Designing a minibinder against cell wall synthesis protein Wag31

The target is Wag31 from Saccharomonospora: MSFTAEDIREIHFDNAPLGRRGYAKAEVDAFVTRIAETLEGEDDLTAAEVHHVQFGRPLLGRRGYDEQQVDEFLDAVEEQLANSNPLGRVPTRTRVHES

The starting binder is: STKYLVDQFEYNLQQMLQIIEQVKQGKASPNYEQDYEEVLLVLIYYKEQLRVLEAAGLMSEEKEQFKQLKEQYARAESEYEALKAKLKKLKNNQ

Predicted complex (target, then binder):
Amino acid sequence: MSFTAEDIREIHFDNAPLGRRGYAKAEVDAFVTRIAETLEGEDDLTAAEVHHVQFGRPLLGRRGYDEQQVDEFLDAVEEQLANSNPLGRVPTRTRVHES
Amino acid sequence: STKYLVDQFEYNLQQMLQIIEQVKQGKASPNYEQDYEEVLLVLIYYKEQLRVLEAAGLMSEEKEQFKQLKEQYARAESEYEALKAKLKKLKNNQ
């Protein structure tokens, strides 16, 4: 199932479980915004860039986002970007929507 | 400088394209996936540096060149992934 930019902007991640620090929330939030902007044509993230993104840890005493939830989301985004419209494809003249 | 970063991006993009061509011709080194990954990480780094400069209004003469290079880069990455998928199918069908 493909994400829309609106889906991306409304995504929710739980706090990391006890004993794990998780990913720094500000860094994840900034990257999620870039994903939404890419889906709107306002940014140019590629699947490879999503694959290689790294996030820092939150400051001591703060809880970050659940790493597994973020990773699973990013894996889905990566797959969508890889499949949807790579610049190297030559589209057919007309696309037919199936109803 | 902006010119330096664009030149570095272009140089590494040429290395990526060379690896892709060698794979297509069956001439790639056994370590081509690692070689590709290393070049890709350098490209990601320079693309990010140039994105920051562009957003700050510090890119004027190089703007069109960077746009063209970004399009080539995205196309190359897509071609490589398609090539890998094709090669994986051939290996699985042996």
């Amino acid at each position: 199932m493909s994400f829309t930019a609106e889906d991306i902007r409304e995504i929710h991640f739980d706090n990391a479980p006890l004993g794990r620090r998780g990913y720094a929330k500000a860094e994840v939030d900034a990257f999620v915004t870039r994903i939404a902007e890419t889906l709107e044509g306002e940014d140019d993230l590629t699947a490879a860039e999503v694959h290689h993104v790294q996030f820092g840890r939150p400051l001591l005493g703060r809880r970050g986002y659940d790493e597994q939830q973020v990773d699973e989301f990013l894996d889905a985004v990566e797959e969508q970007l890889a499949n949807s419209n790579p610049l190297g494809r030559v589209p057919t003249r007309t696309r037919v929507h199936e109803s | 400088s902006t010119k330096y970063l664009v030149d570095q991006f272009e140089y590494n993009l040429q290395q990526m394209l060379q690896i892709i061509e060698q794979v297509k011709q069956g001439k790639a080194s056994p370590n081509y996936e690692q070689d590709y990954e290393e070049v890709l990480l350098v490209l990601i780094y320079y693309k990010e540096q140039l994105r920051v400069l562009e957003a700050a209004g510090l890119m004027s003469e190089e703007k069109e060149q960077f746009k063209q290079l970004k399009e080539q880069y995205a196309r190359a990455e897509s071609e490589y992934e398609a090539l890998k998928a094709k090669l994986k199918k051939l290996k699985n069908n042996q």

Every structure and outcome here reflects a prediction model's view of the interface, and none comes from a lab measurement.

1. K70R+E77S+A85K in the binder strengthens predicted binding to the target. All three sites lie on helix 3. Arg70 keeps the salt bridge that lysine makes with target Asp44, though not the packing. Ser77 grazes target Thr46 and Ala48, where glutamate grazes only Ala48. Lys85 gains a hydrogen bond to target Asn83, which an alanine side chain cannot make. That bond may help, but the mutations aren't tested separately. This candidate becomes the incumbent, the design that further mutations build on.

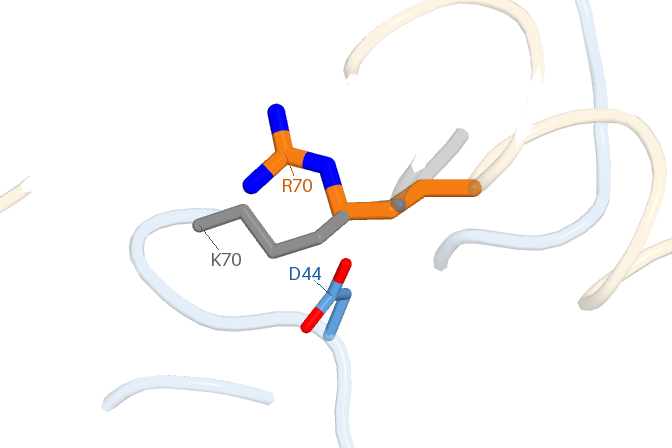
K70R beside target Asp44, with the old side chain in gray, the new one in orange and the target residue in blue. Only one of the repeated predictions is pictured each time, with dashes for its possible hydrogen bonds; the description keeps to bonds found in a majority of the models.

2. When you put E37V+R51Y+R75M into the binder, predicted affinity falls sharply. On helix 2, Glu37 hydrogen-bonds to target His52, which valine's side chain cannot do, and Arg51 lies against target Arg34. Arg75, on helix 3, has no stable contact here. The variant can't be placed reliably on the target, so blaming the helix 2 changes is an inference. The incumbent stays.

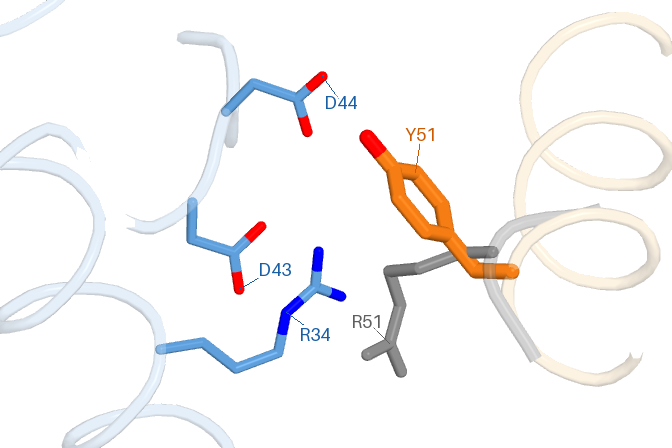
R51Y overlaid on the earlier pose, with target Arg34, Asp43 and Asp44.

3. The L40H+I44L variant's predicted affinity drops steeply, and it is discarded. In the incumbent's helix 2, Leu40 rests on target Ala48, and Ile44 on target Glu49 and His52. Histidine brings a polar ring to a small nonpolar contact, while leucine keeps isoleucine's size but moves its branch point. Either could spoil the fit, and no dependable pose emerges to show which.

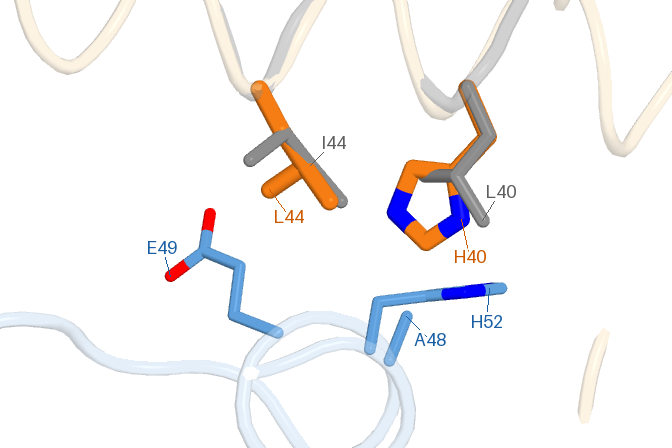
L40H+I44L on the earlier pose, near target Ala48, Glu49 and His52.

4. Against the incumbent, L41T+R51L is predicted to lose heavily on binding. Binder Leu41 sits against target His52, and the shorter, more polar threonine probably covers that ring less well. Leucine at 51 gives up the long side chain that meets target Arg34. The candidate has no convincing bound arrangement, and neither mutation is kept.

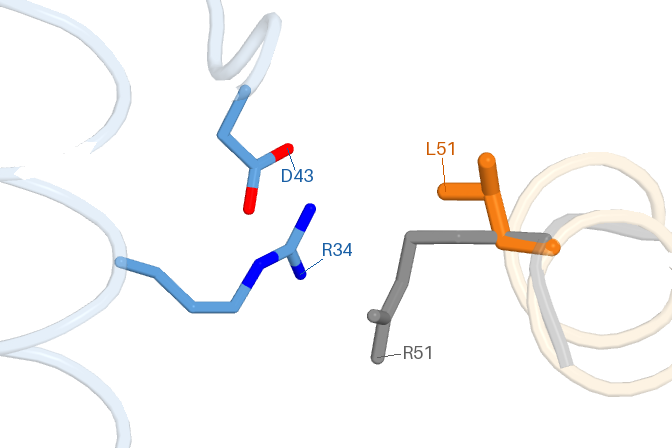
R51L superimposed on the earlier pose, with target Arg34 and Asp43.

5. With L40R+R51L, the modelled association deteriorates badly. A large, charged arginine replaces the leucine that contacts target Ala48, and binder Arg51 again becomes leucine. The binder's placement turns uncertain, and the incumbent stands. R51L is a suspect in both this candidate and the previous one, but each also alters another contact residue.

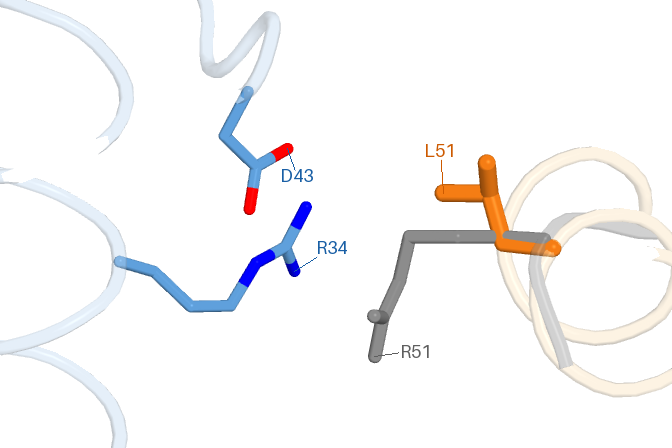
R51L from this candidate, laid onto the earlier pose by target Arg34 and Asp43.

6. Y73R+S77Q in the binder greatly weakens predicted binding and is dropped. Tyr73, on helix 3, both lies against target Glu49 and hydrogen-bonds to it. You might expect arginine to suit a glutamate, yet no reliable complex results. Perhaps a flexible chain can't stand in for the ring, or glutamine crowds the spot where Ser77 skims target Thr46 and Ala48.

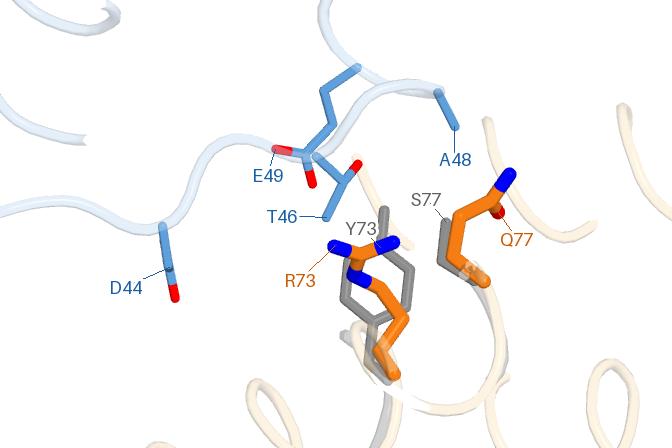
Y73R+S77Q on the earlier pose, with target Asp44, Thr46, Ala48 and Glu49.

7. When you introduce I44V+R51E, computed affinity falls a long way. Valine trims a carbon from the side chain resting on target Glu49 and His52, and glutamate reverses the charge facing target Arg34. Thinner packing is one plausible cause, but with two changes and no trustworthy pose it can't be singled out. The incumbent is unchanged.

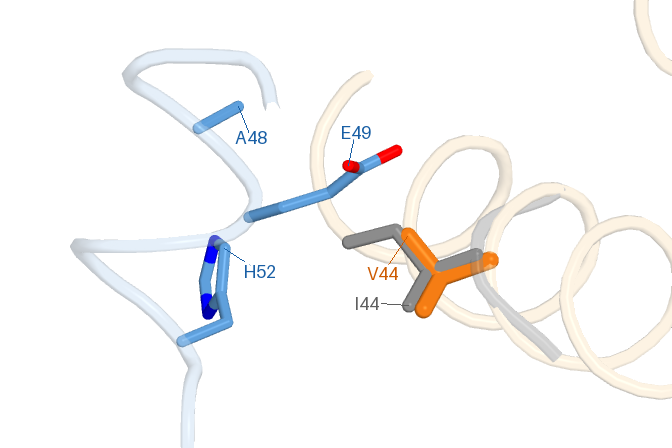
I44V overlaid on the earlier pose, beside target Ala48, Glu49 and His52.

8. With R51E alone, the variant's predicted affinity is far lower. On paper the swap looks attractive, since it could turn a like-charge pairing with target Arg34 into a salt bridge. Instead the binder loses its well-defined placement. Arginines can stack despite their charge, and target Asp43 and Asp44 are nearby, so the wider patch may prefer a positive residue. Arg51 stays.

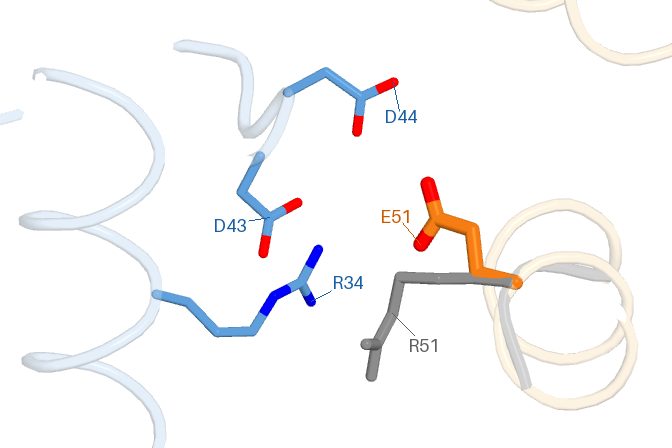
R51E on the earlier pose, with target Arg34, Asp43 and Asp44.

9. Against the incumbent, A74N+E81D likely loses on predicted binding, plainly but less severely than the earlier losers. On helix 3, Ala74 only brushes target Leu87, and Glu81 has no lasting contact, so the contacts explain little. Asparagine and aspartate both favor helices less than the residues they replace, which may contribute. The pose is uncertain and the candidate is set aside.

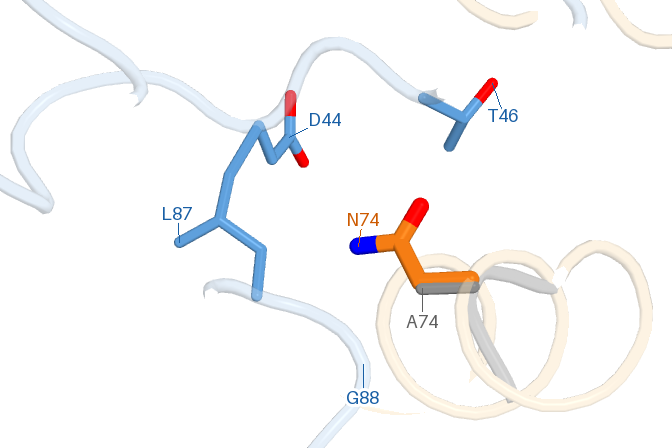
A74N laid onto the earlier pose, among target Asp44, Thr46, Leu87 and Gly88.

10. With R51E+E71R, the predicted association becomes much poorer, and the pair is rejected. Binder Glu71, on helix 3, has no regular partner on the target, whereas Arg51 contacts target Arg34. No clear binding mode is found. Since R51E does similar damage alone, it could account for the whole loss.

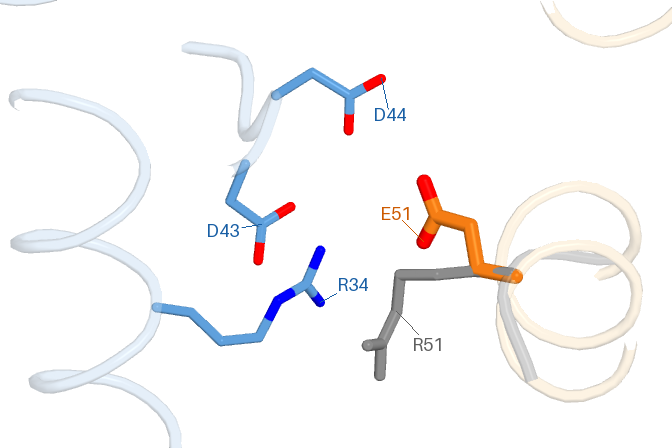
R51E from this candidate on the earlier pose, near target Arg34, Asp43 and Asp44.

11. E71R by itself strengthens predicted binding. Neither glutamate nor arginine here touches the target consistently, though the pose shifts, so no direct contact explains the gain. A more positive binder may better suit the target's acidic patch. Arg71 joins the incumbent, and its benefit appears to be masked by R51E in the previous candidate.

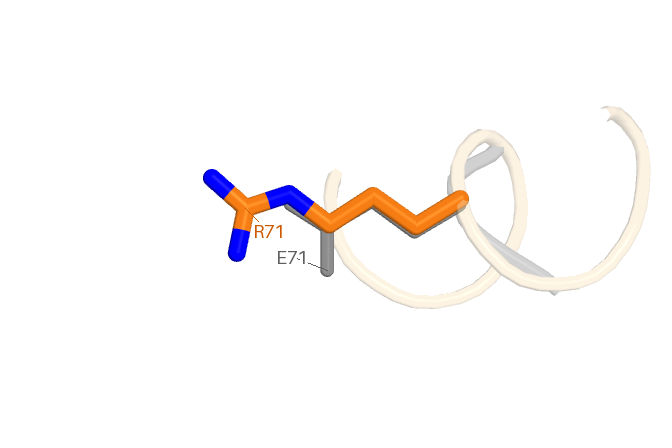
E71R with the old binder laid onto the new pose and no target residue close enough to draw.

12. When you put R70K+Y73F+E79K into the binder, expected affinity falls sharply. Phenylalanine keeps the ring at 73 but lacks the hydroxyl that bonds to target Glu49. That is my main suspect, because Lys70 pairs with target Asp44 in the starting design and binder Glu79 has no stable contact. Still, three helix 3 changes and an unresolved pose prove nothing about any one site. None is kept.

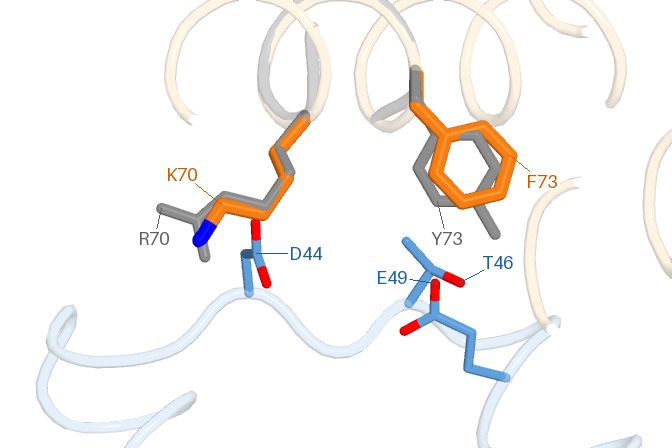
R70K+Y73F overlaid on the earlier pose, with target Asp44, Thr46 and Glu49.

13. The E48S+Y73A variant's computed affinity decreases greatly. Serine on helix 2 cannot reproduce the salt bridge from Glu48 to target Arg34, and alanine removes both the ring and the hydroxyl that engage target Glu49. Losing an interaction on each helix plausibly explains why the binder no longer docks convincingly. The incumbent holds.

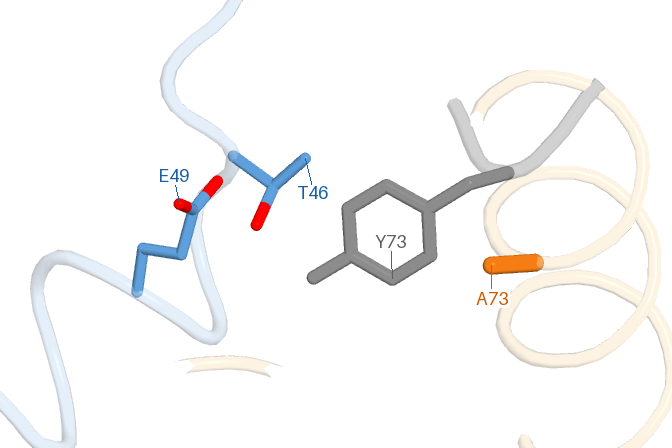
Y73A next to target Thr46 and Glu49.

14. Against the incumbent, I44R+Y73W is predicted to lose on binding by a wide margin. Binder Ile44 and Tyr73 converge on target Glu49 from different helices, and both replacements are larger. There is no credible pose to inspect, but crowding and the missing tyrosine hydroxyl are reasonable guesses. Both original residues remain.

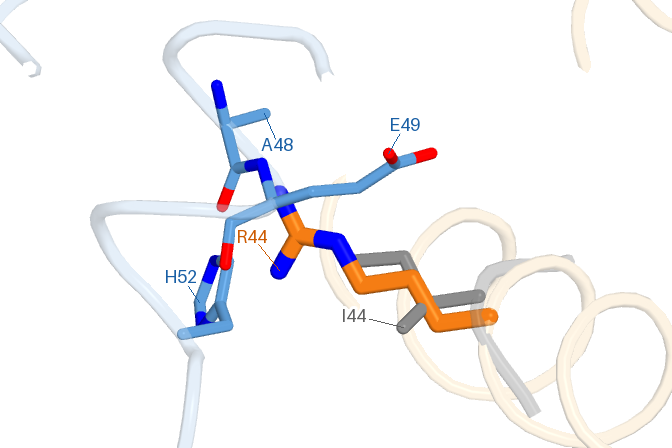
I44R on the earlier pose, beside target Ala48, Glu49 and His52.

15. With D7E+L40I, the modelled association improves. Position 7, on helix 1, makes no persistent target contact with either residue. Ile40 touches target Ala48 more lightly than leucine does, while binder Tyr73 gains packing against target Thr46. The benefit may therefore be indirect, with the binder seating a little differently, though neither mutation can take sole credit. Both enter the incumbent.

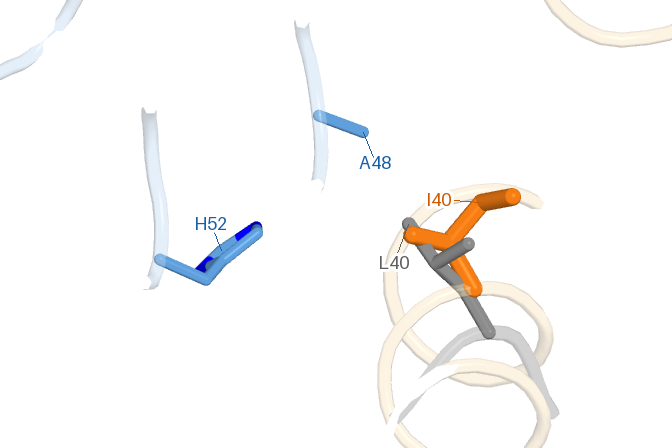
L40I with target Ala48 and His52.

16. V42K+S78D in the binder strengthens computed binding, and both mutations carry forward. Position 42, on helix 2, has no steady partner before or after. On helix 3, Asp78 replaces an unengaged serine, settles against target Pro86 and Arg89, and forms a salt bridge with that arginine. The pose shifts, and binder Glu81 gains contact with target Ala47. The new charge pair is the likeliest explanation, although V42K may contribute.

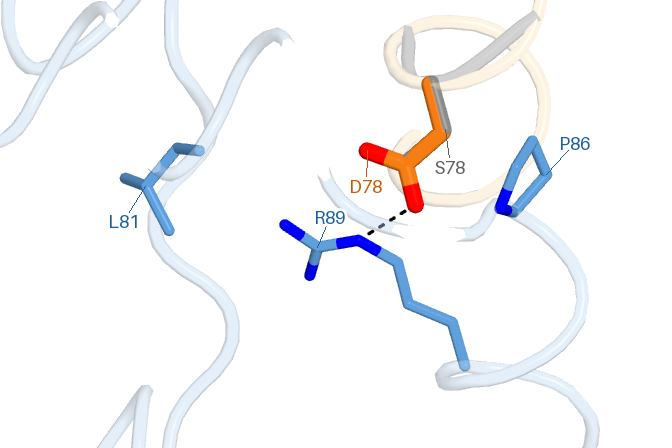
S78D with the old binder laid onto the new pose, near target Leu81, Pro86 and Arg89.

17. When you add A74T+E81M, predicted affinity falls. In the incumbent, Ala74 now sits against target Arg89, and Glu81 against target Ala47 and Ala82. Thr74 merely grazes target Asp44 and Thr46, and Met81 keeps only a light touch on target Ala82. Helix 3 seems to fit less snugly, even with a more hydrophobic residue offered to those alanines. The candidate is dropped.

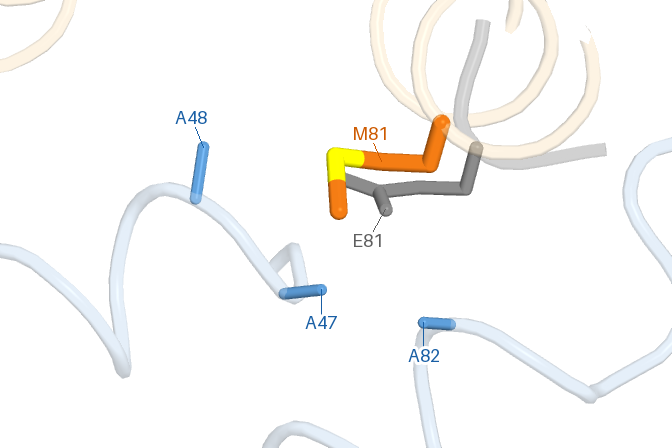
E81M beside target Ala47, Ala48 and Ala82.

18. The R70Y+S77R+D78S variant's predicted affinity decreases drastically. Tyrosine cannot keep Arg70's salt bridges to target Asp43 and Asp44, nor serine Asp78's bridge to target Arg89. Arginine also adds considerable bulk where Ser77 fits against target Thr46. Any of these could explain the lack of a reliable pose, and the incumbent stays.

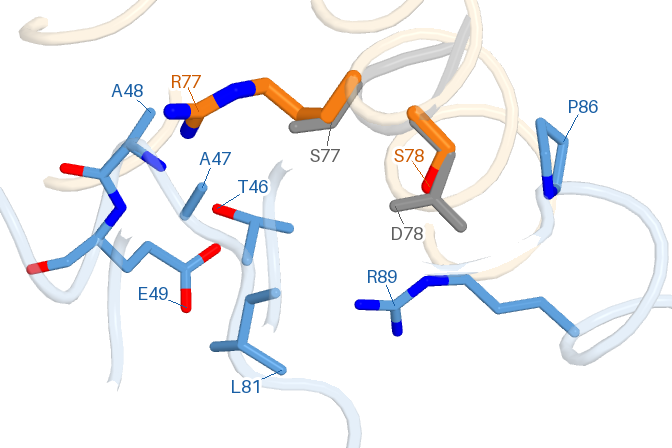
S77R+D78S on the earlier pose, with target residues including Thr46, Pro86 and Arg89.

The best design is candidate 16, which carries D7E+L40I+V42K+K70R+E71R+E77S+S78D+A85K. Its interface is modelled with confidence, and it is predicted to bind far better than the starting design.

Its sequence is: STKYLVEQFEYNLQQMLQIIEQVKQGKASPNYEQDYEEVILKLIYYKEQLRVLEAAGLMSEEKEQFKQLRRQYARASDEYEALKKKLKKLKNNQ

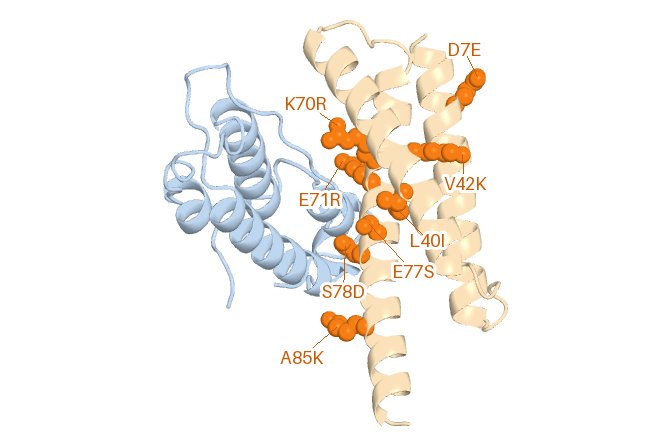
The whole final complex, with the target in pale blue, the binder in pale orange and side chains that differ from the start as orange spheres.

So what does this target want? The predictions favor a closely fitted center, built from binder helices 2 and 3, around target Glu49 and His52. Binder Leu41 and Ile44 supply nonpolar packing, Glu37 hydrogen-bonds to target His52, and Tyr73 covers target Thr46 and Glu49 while hydrogen-bonding to the latter. Every candidate that changes one of these four does far worse, though always alongside other mutations.

Around that center, they favor positive side chains facing the target's acidic patch. Binder Lys47 pairs with target Asp44 and Glu49, and binder Arg70 with target Asp43 and Asp44. Arginine also beats glutamate at binder positions 51 and 71, the only comparisons made in isolation. Along helix 3, the preferred design has small residues at 74 and 77, an aspartate at 78 for target Arg89, a glutamate at 81 against target Ala47 and Ala82, and a lysine at 85 for target Asn83. Binder Arg75 adds packing against target Pro91.

The predictions argue against making binder position 51 acidic just because target Arg34 is close. More tentatively, they disfavor bulky polar residues at 40, larger side chains at 74 and 77, and removing the charges at 70 and 78. Even conservative swaps such as I44L, I44V and Y73F appear only in losing candidates, so treat the central packing with care.